Interviewer: The target is Flavobacterium coproporphyrinogen III oxidase: MKIRFSENELNFLKSTLFKEKINLDLTLIKEEMTNISDDFADEIRDWALEKQQVVGFDENYELTKEGKILENIIDKLCN

The starting antibody Fv, numbered sequentially along each chain: VH: QVQLKESGPGLVAPSQSLSITCTVSGFSLTYAGIHWVRQPPGKGLEWLGVIRHDGSTYYNSALMSRLSINRDNSKSQVFLKLNSLQTDDTAIYYCARVERVRGSITVYWGQGTLVTVSA VL: DIQMTQSPASLSASVGETVTITCRASENVNNHVAWYQHKQGKSPQLLVYNADKLAEGVPSRFSGSGSGTQFSLKINSLQPEDFGSYYCQHLNKKKDTFGGGTKLEIK

Computed backbone of the complex, before any changes:
Amino acid sequence: MKIRFSENELNFLKSTLFKEKINLDLTLIKEEMTNISDDFADEIRDWALEKQQVVGFDENYELTKEGKILENIIDKLCN
Amino acid sequence: QVQLKESGPGLVAPSQSLSITCTVSGFSLTYAGIHWVRQPPGKGLEWLGVIRHDGSTYYNSALMSRLSINRDNSKSQVFLKLNSLQTDDTAIYYCARVERVRGSITVYWGQGTLVTVSA
Amino acid sequence: DIQMTQSPASLSASVGETVTITCRASENVNNHVAWYQHKQGKSPQLLVYNADKLAEGVPSRFSGSGSGTQFSLKINSLQPEDFGSYYCQHLNKKKDTFGGGTKLEIK
């Protein structure tokens, strides 16, 4: 699987995923990723789907800035 | 698959306390809030309160002196407690989860449990 | 708590007619209003969210409108399965409020 994260997406992952998923091989997460395993991608995507429910929508169920970043990350991990 | 199910006592005497359990599956309470709603016979829906993903709670102001909501995330259970029951607390009680996915909202409801408050 | 004033409280109509139910919020709630159908013996069902967005699987004869403090649910070409009760709600992650409900009965 080949994935390209934007700077905002990578910064978000560094500030959140890296602190929450300390058992992942975080050296694999960079701006352009090639030949990542399906299991690695699935683990990040599953985390992002759960995180979306906490930070992705505000008090009125409106999409937040973090929610938009997470939507983009999720979409990239599904292809 | 998201599911919610209420389990309550059926019949309770006035002045006693009501306890209802909402058991959930298909999602983690760490990432989701649970709302409580009731409908008295012949009346409309009444929002009771919510326990949010972080454990914080909000209550209907008319009931907040008698109402508490707690949870056990490891058991996937949310608990509604209503003290000092009166006969007008007779209702069908529901738990519900609101989920937003991209451009759409879904509300998952339990089937409801009837609680009758009668001497 | 925000109050949601719904009218009418009851309504009689025939199959094929068009009906409109209204809801007024006691303060500005922007577009954060939902509409539910509730039939006896069943759980409530979401029809509309964000004032005018149709929920998944809801027939297009239902439509919502409004913003701020004034909201409407319109049901075109009533079907037999549309009779029941309808509720507006201020939908948010804190305190919600339902309207008093509208009972829609067959004439």
């Amino acid at each position: 699987m080949k994935i390209r994260f934007s700077e905002n997406e990578l910064n978000f992952l560094k500030s959140t995923l890296f602190k929450e998923k300390i058992n992942l091989d975080l050296t694999l997460i960079k701006e352009e990723m090639t030949n990542i395993s399906d299991d690695f991608a699935d683990e990040i995507r599953d985390w992002a789907l759960e995180k979306q429910q906490v930070v992705g929508f505000d008090e009125n169920y409106e999409l937040t800035k973090e929610g938009k970043i997470l939507e983009n990350i999720i979409d990239k991990l599904c292809n | 698959q998201v599911q919610l199910k209420e389990s309550g006592p059926g019949l309770v005497a006035p002045s006693q306390s009501l306890s209802i359990t909402c058991t959930v599956s298909g999602f983690s309470l760490t990432y989701a809030g649970i709302h409580w709603v009731r409908q008295p016979p012949g009346k409309g829906l009444e929002w009771l309160g919510v326990i949010r993903h972080d454990g914080s709670t909000y209550y209907n102001s008319a009931l907040m002196s008698r109402l508490s909501i707690n949870r056990d995330n490891s058991k996937s259970q949310v608990f509604l407690k209503l003290n000092s029951l009166q006969t007008d607390d007779t209702a069908i009680y529901y738990c519900a989860r609101v989920e937003r996915v991209r451009g759409s909202i879904t509300v998952y409801w339990g089937q409801g449990t009837l609680v009758t408050v009668s001497a | 708590d925000i109050q949601m004033t719904q009218s009418p409280a009851s309504l009689s109509a025939s199959v094929g007619e068009t009906v409109t139910i209204t809801c007024r919020a006691s303060e500005n709630v922007n577009n954060h209003v939902a509409w539910y159908q509730h039939k006896q013996g069943k759980s409530p069902q979401l029809l509309v969210y964000n004032a005018d967005k149709l929920a998944e699987g809801v027939p297009s004869r239902f439509s919502g409108s409004g913003s701020g403090t004034q909201f409407s649910l319109k049901i075109n070409s009533l079907q037999p399965e549309d009779f029941g009760s309808y509720y507006c709600q201020h939908l948010n992650k804190k305190k919600d409020t339902f309207g008093g409900g509208t009972k829609l009965e067959i004439k």

How does it sit?

Designer: CDR-H3 and CDR-L3 meet around Tyr61 in the target's Phe57 to Glu62 loop, while CDR-H1 and CDR-H2 rest on the preceding helix, around Val54. Every structure and binding effect here is a computed prediction, not a measurement.

Interviewer: VL His32 touches target Asn60 and hydrogen-bonds to Glu62; VH Gly33 and VL Asp96 make no lasting contact. If I change VL histidine 32 to tyrosine, VH glycine 33 to alanine and VL aspartate 96 to serine, does binding go down?

Designer: No, predicted binding holds steady. Tyrosine keeps histidine's contacts, and the other two stay off the target. The starting design remains the template, our running best.

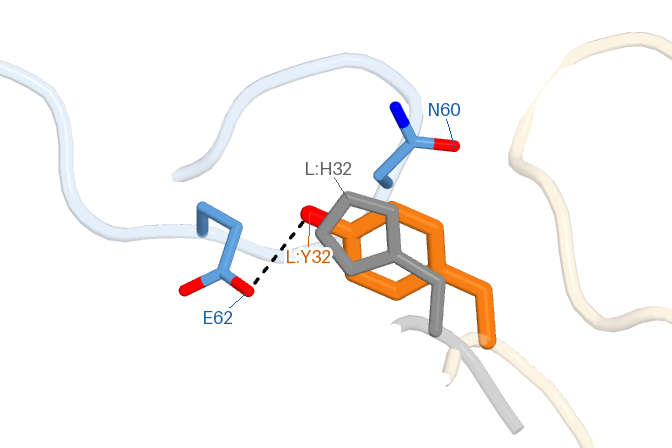
VL histidine 32 to tyrosine beside target Asn60 and Glu62, with the old side chain gray, the new orange and the target blue. In every panel, a dashed line is a polar contact in that particular model; the description keeps to bonds found in a majority of the models.

Interviewer: VH His53 rests against target Val54. Does histidine 53 to leucine cost us anything?

Designer: Yes, predicted binding falls, with no reliable pose. Leucine might seem a natural partner for valine, but the flat, polar ring apparently fits better.

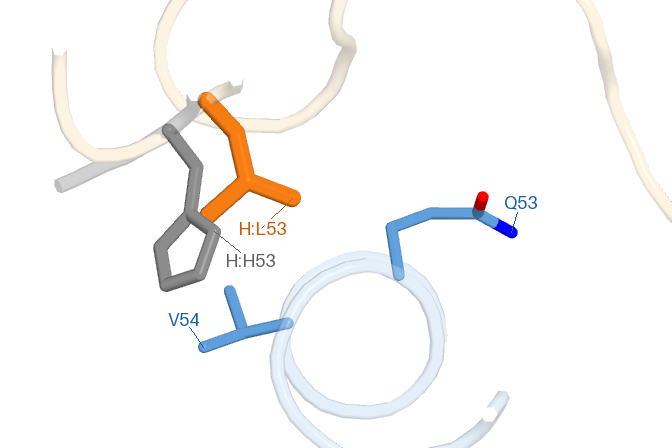
VH histidine 53 to leucine, near target Gln53 and Val54.

Interviewer: VL Leu91 lies against target Tyr61. Which way does leucine 91 to phenylalanine push binding?

Designer: Downward, in the prediction, and the placement becomes uncertain. A rigid ring may crowd Tyr61.

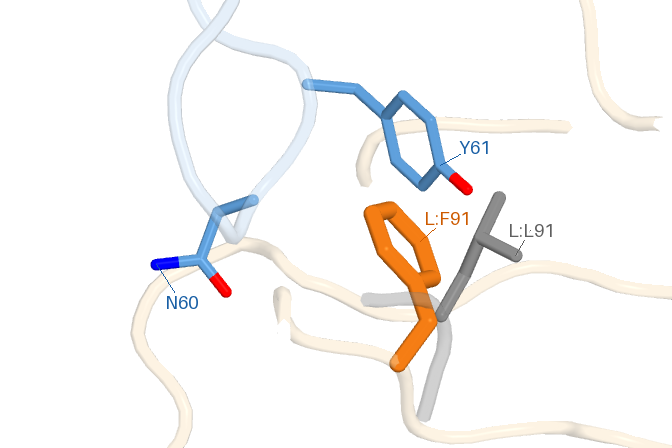
VL leucine 91 to phenylalanine, overlaid on the template's pose, near target Asn60 and Tyr61.

Interviewer: VL Lys93 runs along target Asp58, Glu59 and Tyr61, hydrogen-bonds to Phe57's backbone and pairs backbones with Glu59. Lysine 93 to arginine: good idea or bad?

Designer: Bad for predicted binding, and no convincing pose emerges. The charge survives, so arginine's broader tip is the likely problem.

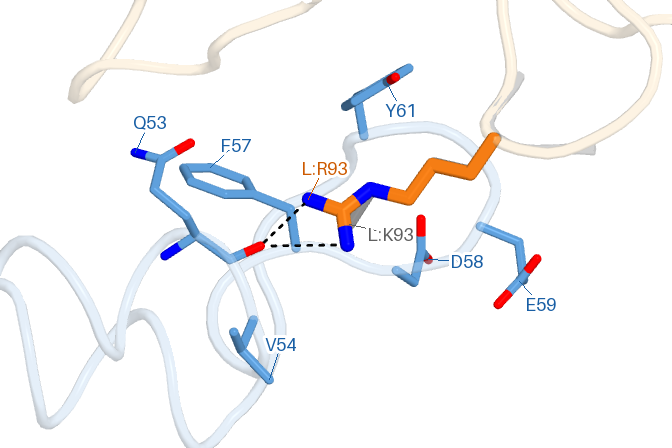
VL lysine 93 to arginine, with target Phe57, Asp58, Glu59 and Tyr61.

Interviewer: VH Arg100 lies against target Phe57 and Tyr61, with backbone hydrogen bonds involving Gln53 and Tyr61. Does arginine 100 to lysine raise, lower or preserve binding?

Designer: It raises predicted binding, so this variant becomes the template. Lysine keeps those contacts, while VH Arg102 reaches target Glu71 and VL Lys94 forms a salt bridge with Glu59. The slimmer side chain may let the loops settle better.

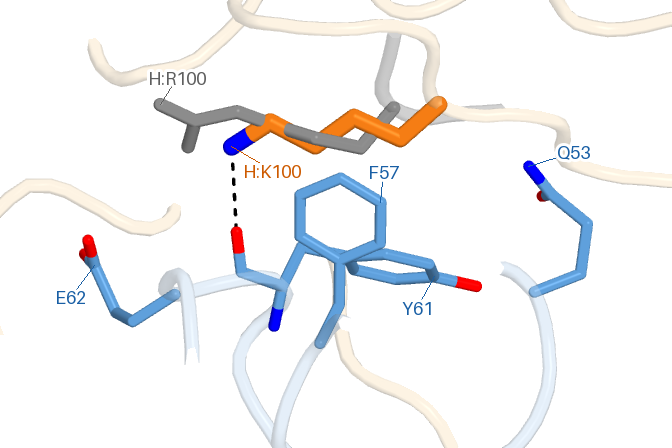
VH arginine 100 to lysine, with target Gln53, Phe57 and Tyr61.

Interviewer: Back to VL Leu91, against target Tyr61. If I change leucine 91 to tyrosine, does binding go down?

Designer: Yes, the predicted drop is large, and the pose is unreliable. Both rings tried here fare poorly, suggesting limited room.

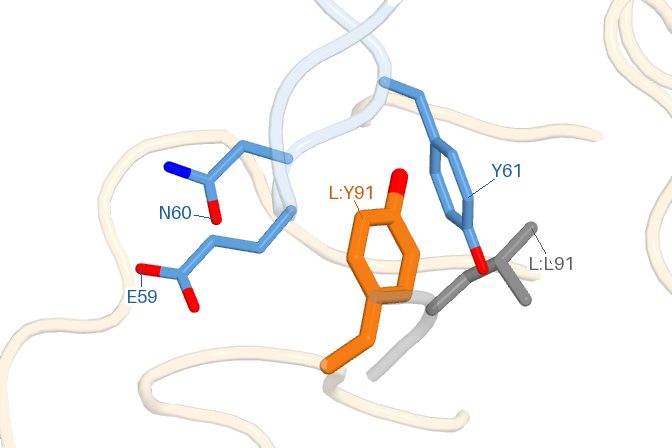
VL leucine 91 to tyrosine, near target Glu59, Asn60 and Tyr61.

Interviewer: VH Tyr31 covers target Glu50 and Val54, and VH Arg52 forms a salt bridge with Glu59. Does combining VH tyrosine 31 to leucine, VH arginine 52 to histidine and VL leucine 91 to tyrosine cost us anything?

Designer: Yes, a great deal of predicted binding, with no trustworthy pose. The VL change is damaging alone, so we cannot judge the other two.

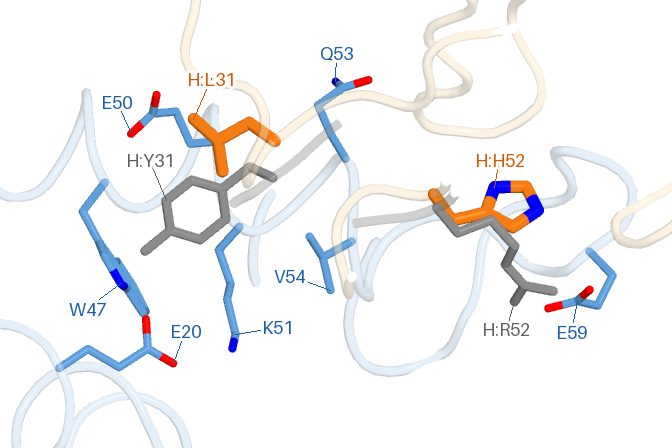
VH tyrosine 31 to leucine and arginine 52 to histidine, overlaid on the template's pose, near target Glu50, Val54 and Glu59.

Interviewer: VH Thr30 grazes target Val54, VH Arg52 pairs with Glu59, and VL His32 contacts Asn60 and Glu62. Which way do VH threonine 30 to leucine, VH arginine 52 to glutamine and VL histidine 32 to phenylalanine push binding?

Designer: Nowhere; the prediction stays put, as does the template. Leucine still only grazes, the salt bridge goes, and phenylalanine touches both partners without the Glu62 hydrogen bond. VL Lys93 leaves Asp58, but VL Asn92 gains hydrogen bonds to Asn60 and Glu59's backbone, perhaps compensating.

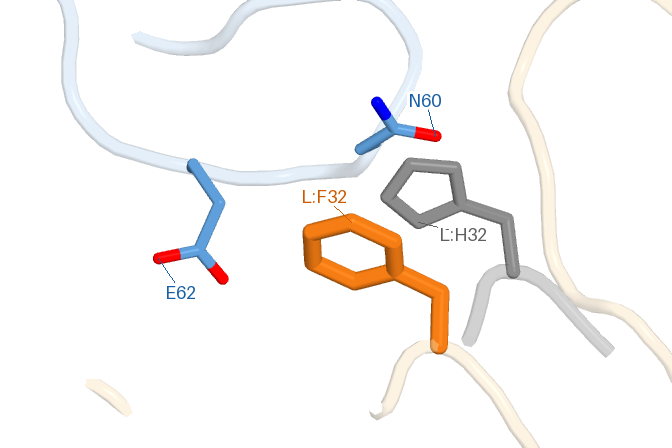
VL histidine 32 to phenylalanine, beside target Asn60 and Glu62.

Interviewer: VL Lys93 lines the target loop from Phe57 to Tyr61. Lysine 93 to methionine: good idea or bad?

Designer: Bad; predicted binding plunges and the placement is doubtful. Methionine is similarly slender, but lacks the charged amine that probably suits this acidic loop and its backbone carbonyls.

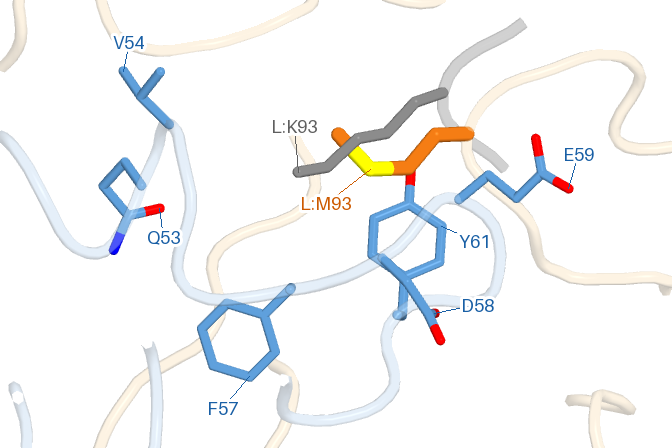
VL lysine 93 to methionine, with target Phe57, Asp58, Glu59 and Tyr61.

Interviewer: In this template VH Arg97 only brushes target Gln53. Does arginine 97 to lysine raise, lower or preserve binding?

Designer: It preserves predicted binding, and we keep the template. Lysine makes no lasting contact, while VH Ser28 gains a backbone hydrogen bond with target Glu50 and VH Tyr31 reaches Lys51. Arg97 seems to contribute little at this stage.

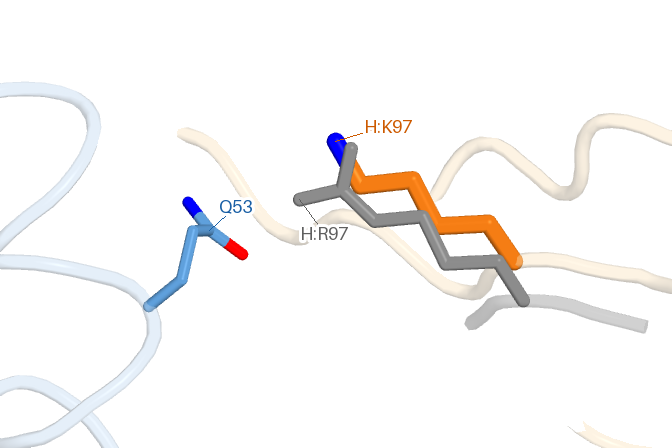
VH arginine 97 to lysine, near target Gln53.

Interviewer: VH Arg52 pairs with target Glu59, while VH Arg97 and Glu99 skim Gln53. If I change arginine 52 to valine, arginine 97 to lysine and glutamate 99 to glycine, does binding go down?

Designer: Yes, steeply in the prediction, leaving no dependable pose. Lysine 97 is tolerated alone, so suspicion falls on the branched valine, a glycine loosening CDR-H3, or the combination.

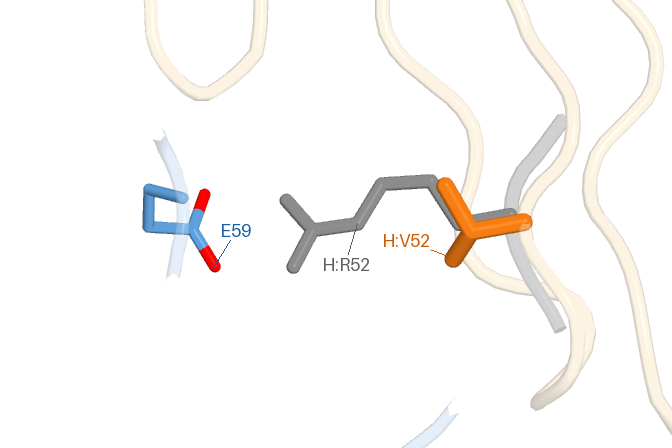
VH arginine 52 to valine, overlaid on the template's pose, near target Glu59.

Interviewer: VL Lys93 hydrogen-bonds to target Phe57's backbone. Does lysine 93 to glutamine cost us anything?

Designer: Yes, the predicted loss is large, and the pose is uncertain. Glutamine can donate hydrogen bonds but is shorter and neutral. The site seems to need lysine's reach, slimness and charge together.

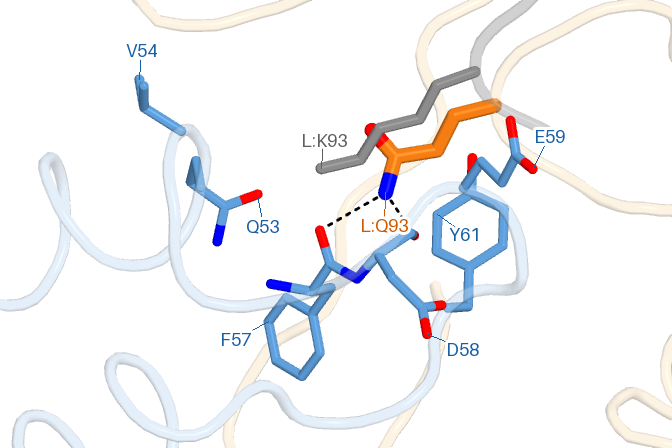
VL lysine 93 to glutamine, with target Phe57, Asp58, Glu59 and Tyr61.

Interviewer: VH Glu99 makes only glancing contact with target Gln53. Which way does glutamate 99 to arginine push binding?

Designer: Upward, by prediction, and this becomes the template. Arg99 forms a salt bridge with target Glu50, and so does VH Arg97. VH Tyr31 reaches Lys51 and VH Val101 meets Leu49. Reversing the charge plausibly turns repulsion from Glu50 into attraction.

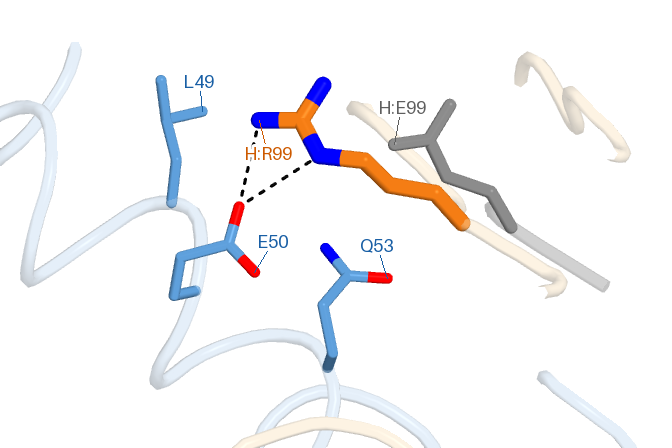
VH glutamate 99 to arginine, with target Leu49, Glu50 and Gln53.

Interviewer: VH Tyr31 now hydrogen-bonds to target Glu20 and covers Glu50, Lys51 and Val54. Tyrosine 31 to glutamine: good idea or bad?

Designer: Bad; predicted affinity drops sharply. Glutamine keeps only Glu50, and VL Lys93 slips off Asp58. It apparently cannot replace the ring's broad surface or the hydroxyl's reach.

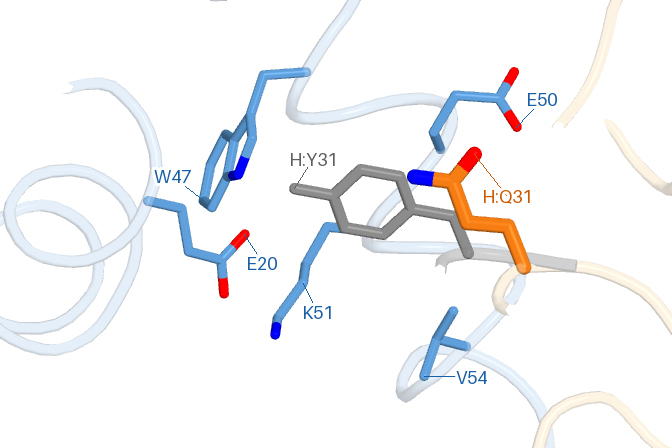
VH tyrosine 31 to glutamine, with target Glu20, Glu50, Lys51 and Val54.

Interviewer: VH Arg99 pairs with target Glu50. Does arginine 99 to leucine raise, lower or preserve binding?

Designer: It lowers predicted binding. Leucine rests on Gln53, but both salt bridges to Glu50 vanish, along with the contacts to Lys51 and Leu49. So the positive charge seems to matter, beyond simply removing glutamate.

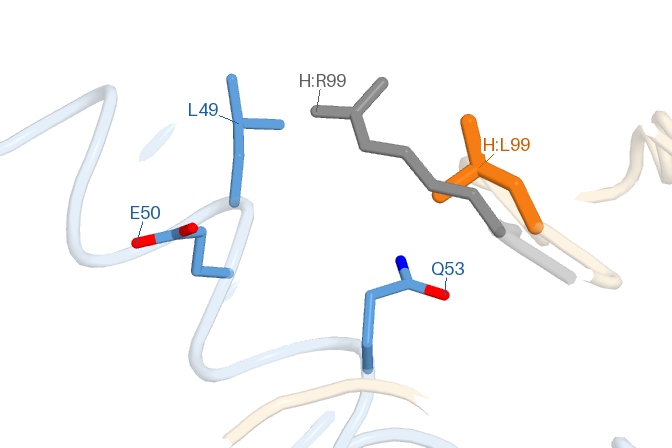
VH arginine 99 to leucine, with target Leu49, Glu50 and Gln53.

Interviewer: VL His32 touches target Asn60 and hydrogen-bonds to Glu62; VH Gly103 and VL Lys53 have no stable contact. If I change VL histidine 32 to tyrosine, VH glycine 103 to serine and VL lysine 53 to arginine, does binding go down?

Designer: No, predicted binding goes up, and all three enter the template. Tyrosine keeps histidine's contacts and lies more fully against Glu62; the others stay off the target. Serine might steady CDR-H3, but no change can be credited alone, and tyrosine's earlier combination was neutral.

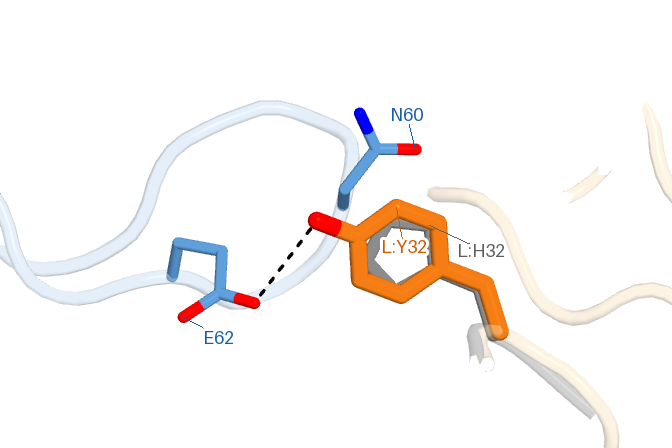
VL histidine 32 to tyrosine, beside target Asn60 and Glu62.

Interviewer: VH Tyr31 spans target Glu20, Glu50, Lys51 and Val54. Does tyrosine 31 to tryptophan cost us anything?

Designer: Yes, predicted binding declines. Tryptophan still covers the helix but loses the Glu20 hydrogen bond, and VH Arg99 leaves Gln53, although VH Arg102 gains a salt bridge with Glu71. Tyrosine's hydroxyl probably matters alongside its ring.

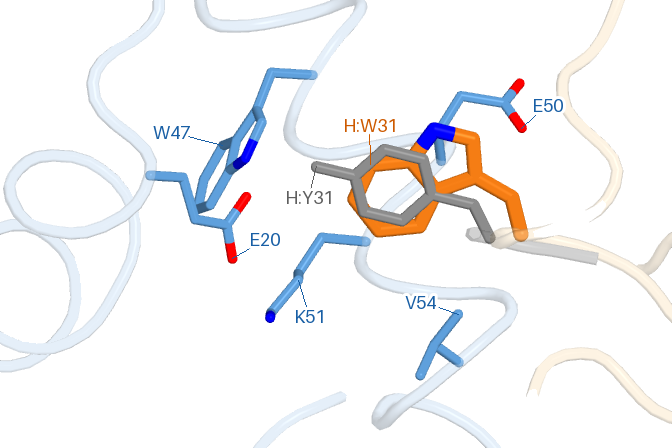
VH tyrosine 31 to tryptophan, with target Glu20, Glu50, Lys51 and Val54.

Interviewer: VH Lys100 contacts target Gln53, Phe57 and Tyr61. Which way does lysine 100 to arginine push binding?

Designer: Downward, in the prediction. Arginine makes the same contacts, and VH Arg102 gains a salt bridge with Glu71, so the contacts do not explain the loss. Still, both directions of this swap favor lysine.

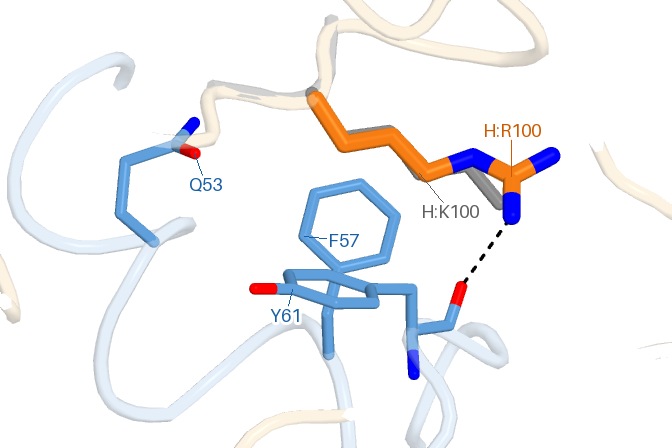
VH lysine 100 to arginine, with target Gln53, Phe57 and Tyr61.

Interviewer: Which design is best overall?

Designer: The template carrying VH Arg99, Lys100 and Ser103 with VL Tyr32 and Arg53. Its interface is confidently modelled, and its predicted binding far exceeds the start's.

Its sequence is: VH: QVQLKESGPGLVAPSQSLSITCTVSGFSLTYAGIHWVRQPPGKGLEWLGVIRHDGSTYYNSALMSRLSINRDNSKSQVFLKLNSLQTDDTAIYYCARVRKVRSSITVYWGQGTLVTVSA VL: DIQMTQSPASLSASVGETVTITCRASENVNNYVAWYQHKQGKSPQLLVYNADRLAEGVPSRFSGSGSGTQFSLKINSLQPEDFGSYYCQHLNKKKDTFGGGTKLEIK

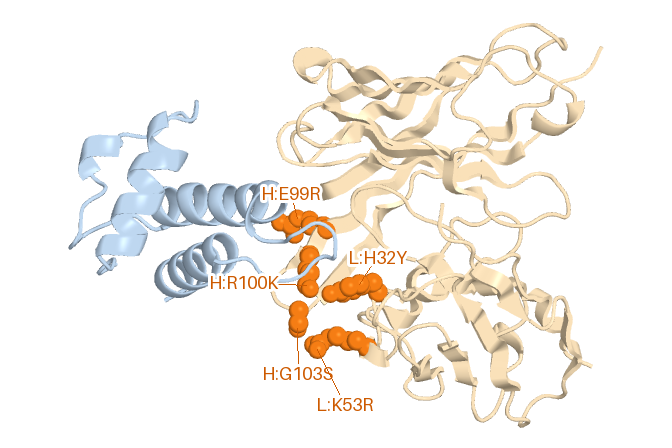
The final complex, with the target pale blue, the binder pale orange and side chains differing from the start as orange spheres.

Interviewer: What does this target want from a binder?

Designer: The predictions favor positive charge facing its acidic surface: VH Arg97 and Arg99 at Glu50, VH Arg102 at Asp75, and VL Lys94 at Glu59. Along the Phe57 to Tyr61 loop they prefer lysine specifically, at VL 93 and VH 100. Target Tyr61 suits aliphatic neighbors, namely VH Val98, VH Ile105 and VL Leu91. Tyrosine at VH 31 covers the helix and reaches Glu20, histidine at VH 53 suits Val54, and VL 32 accommodates a ring beside Asn60 and Glu62.

They argue against aromatic rings at VL 91, replacing either of those two lysines, an acidic or hydrophobic side chain at VH 99, and giving up VH Tyr31 or His53.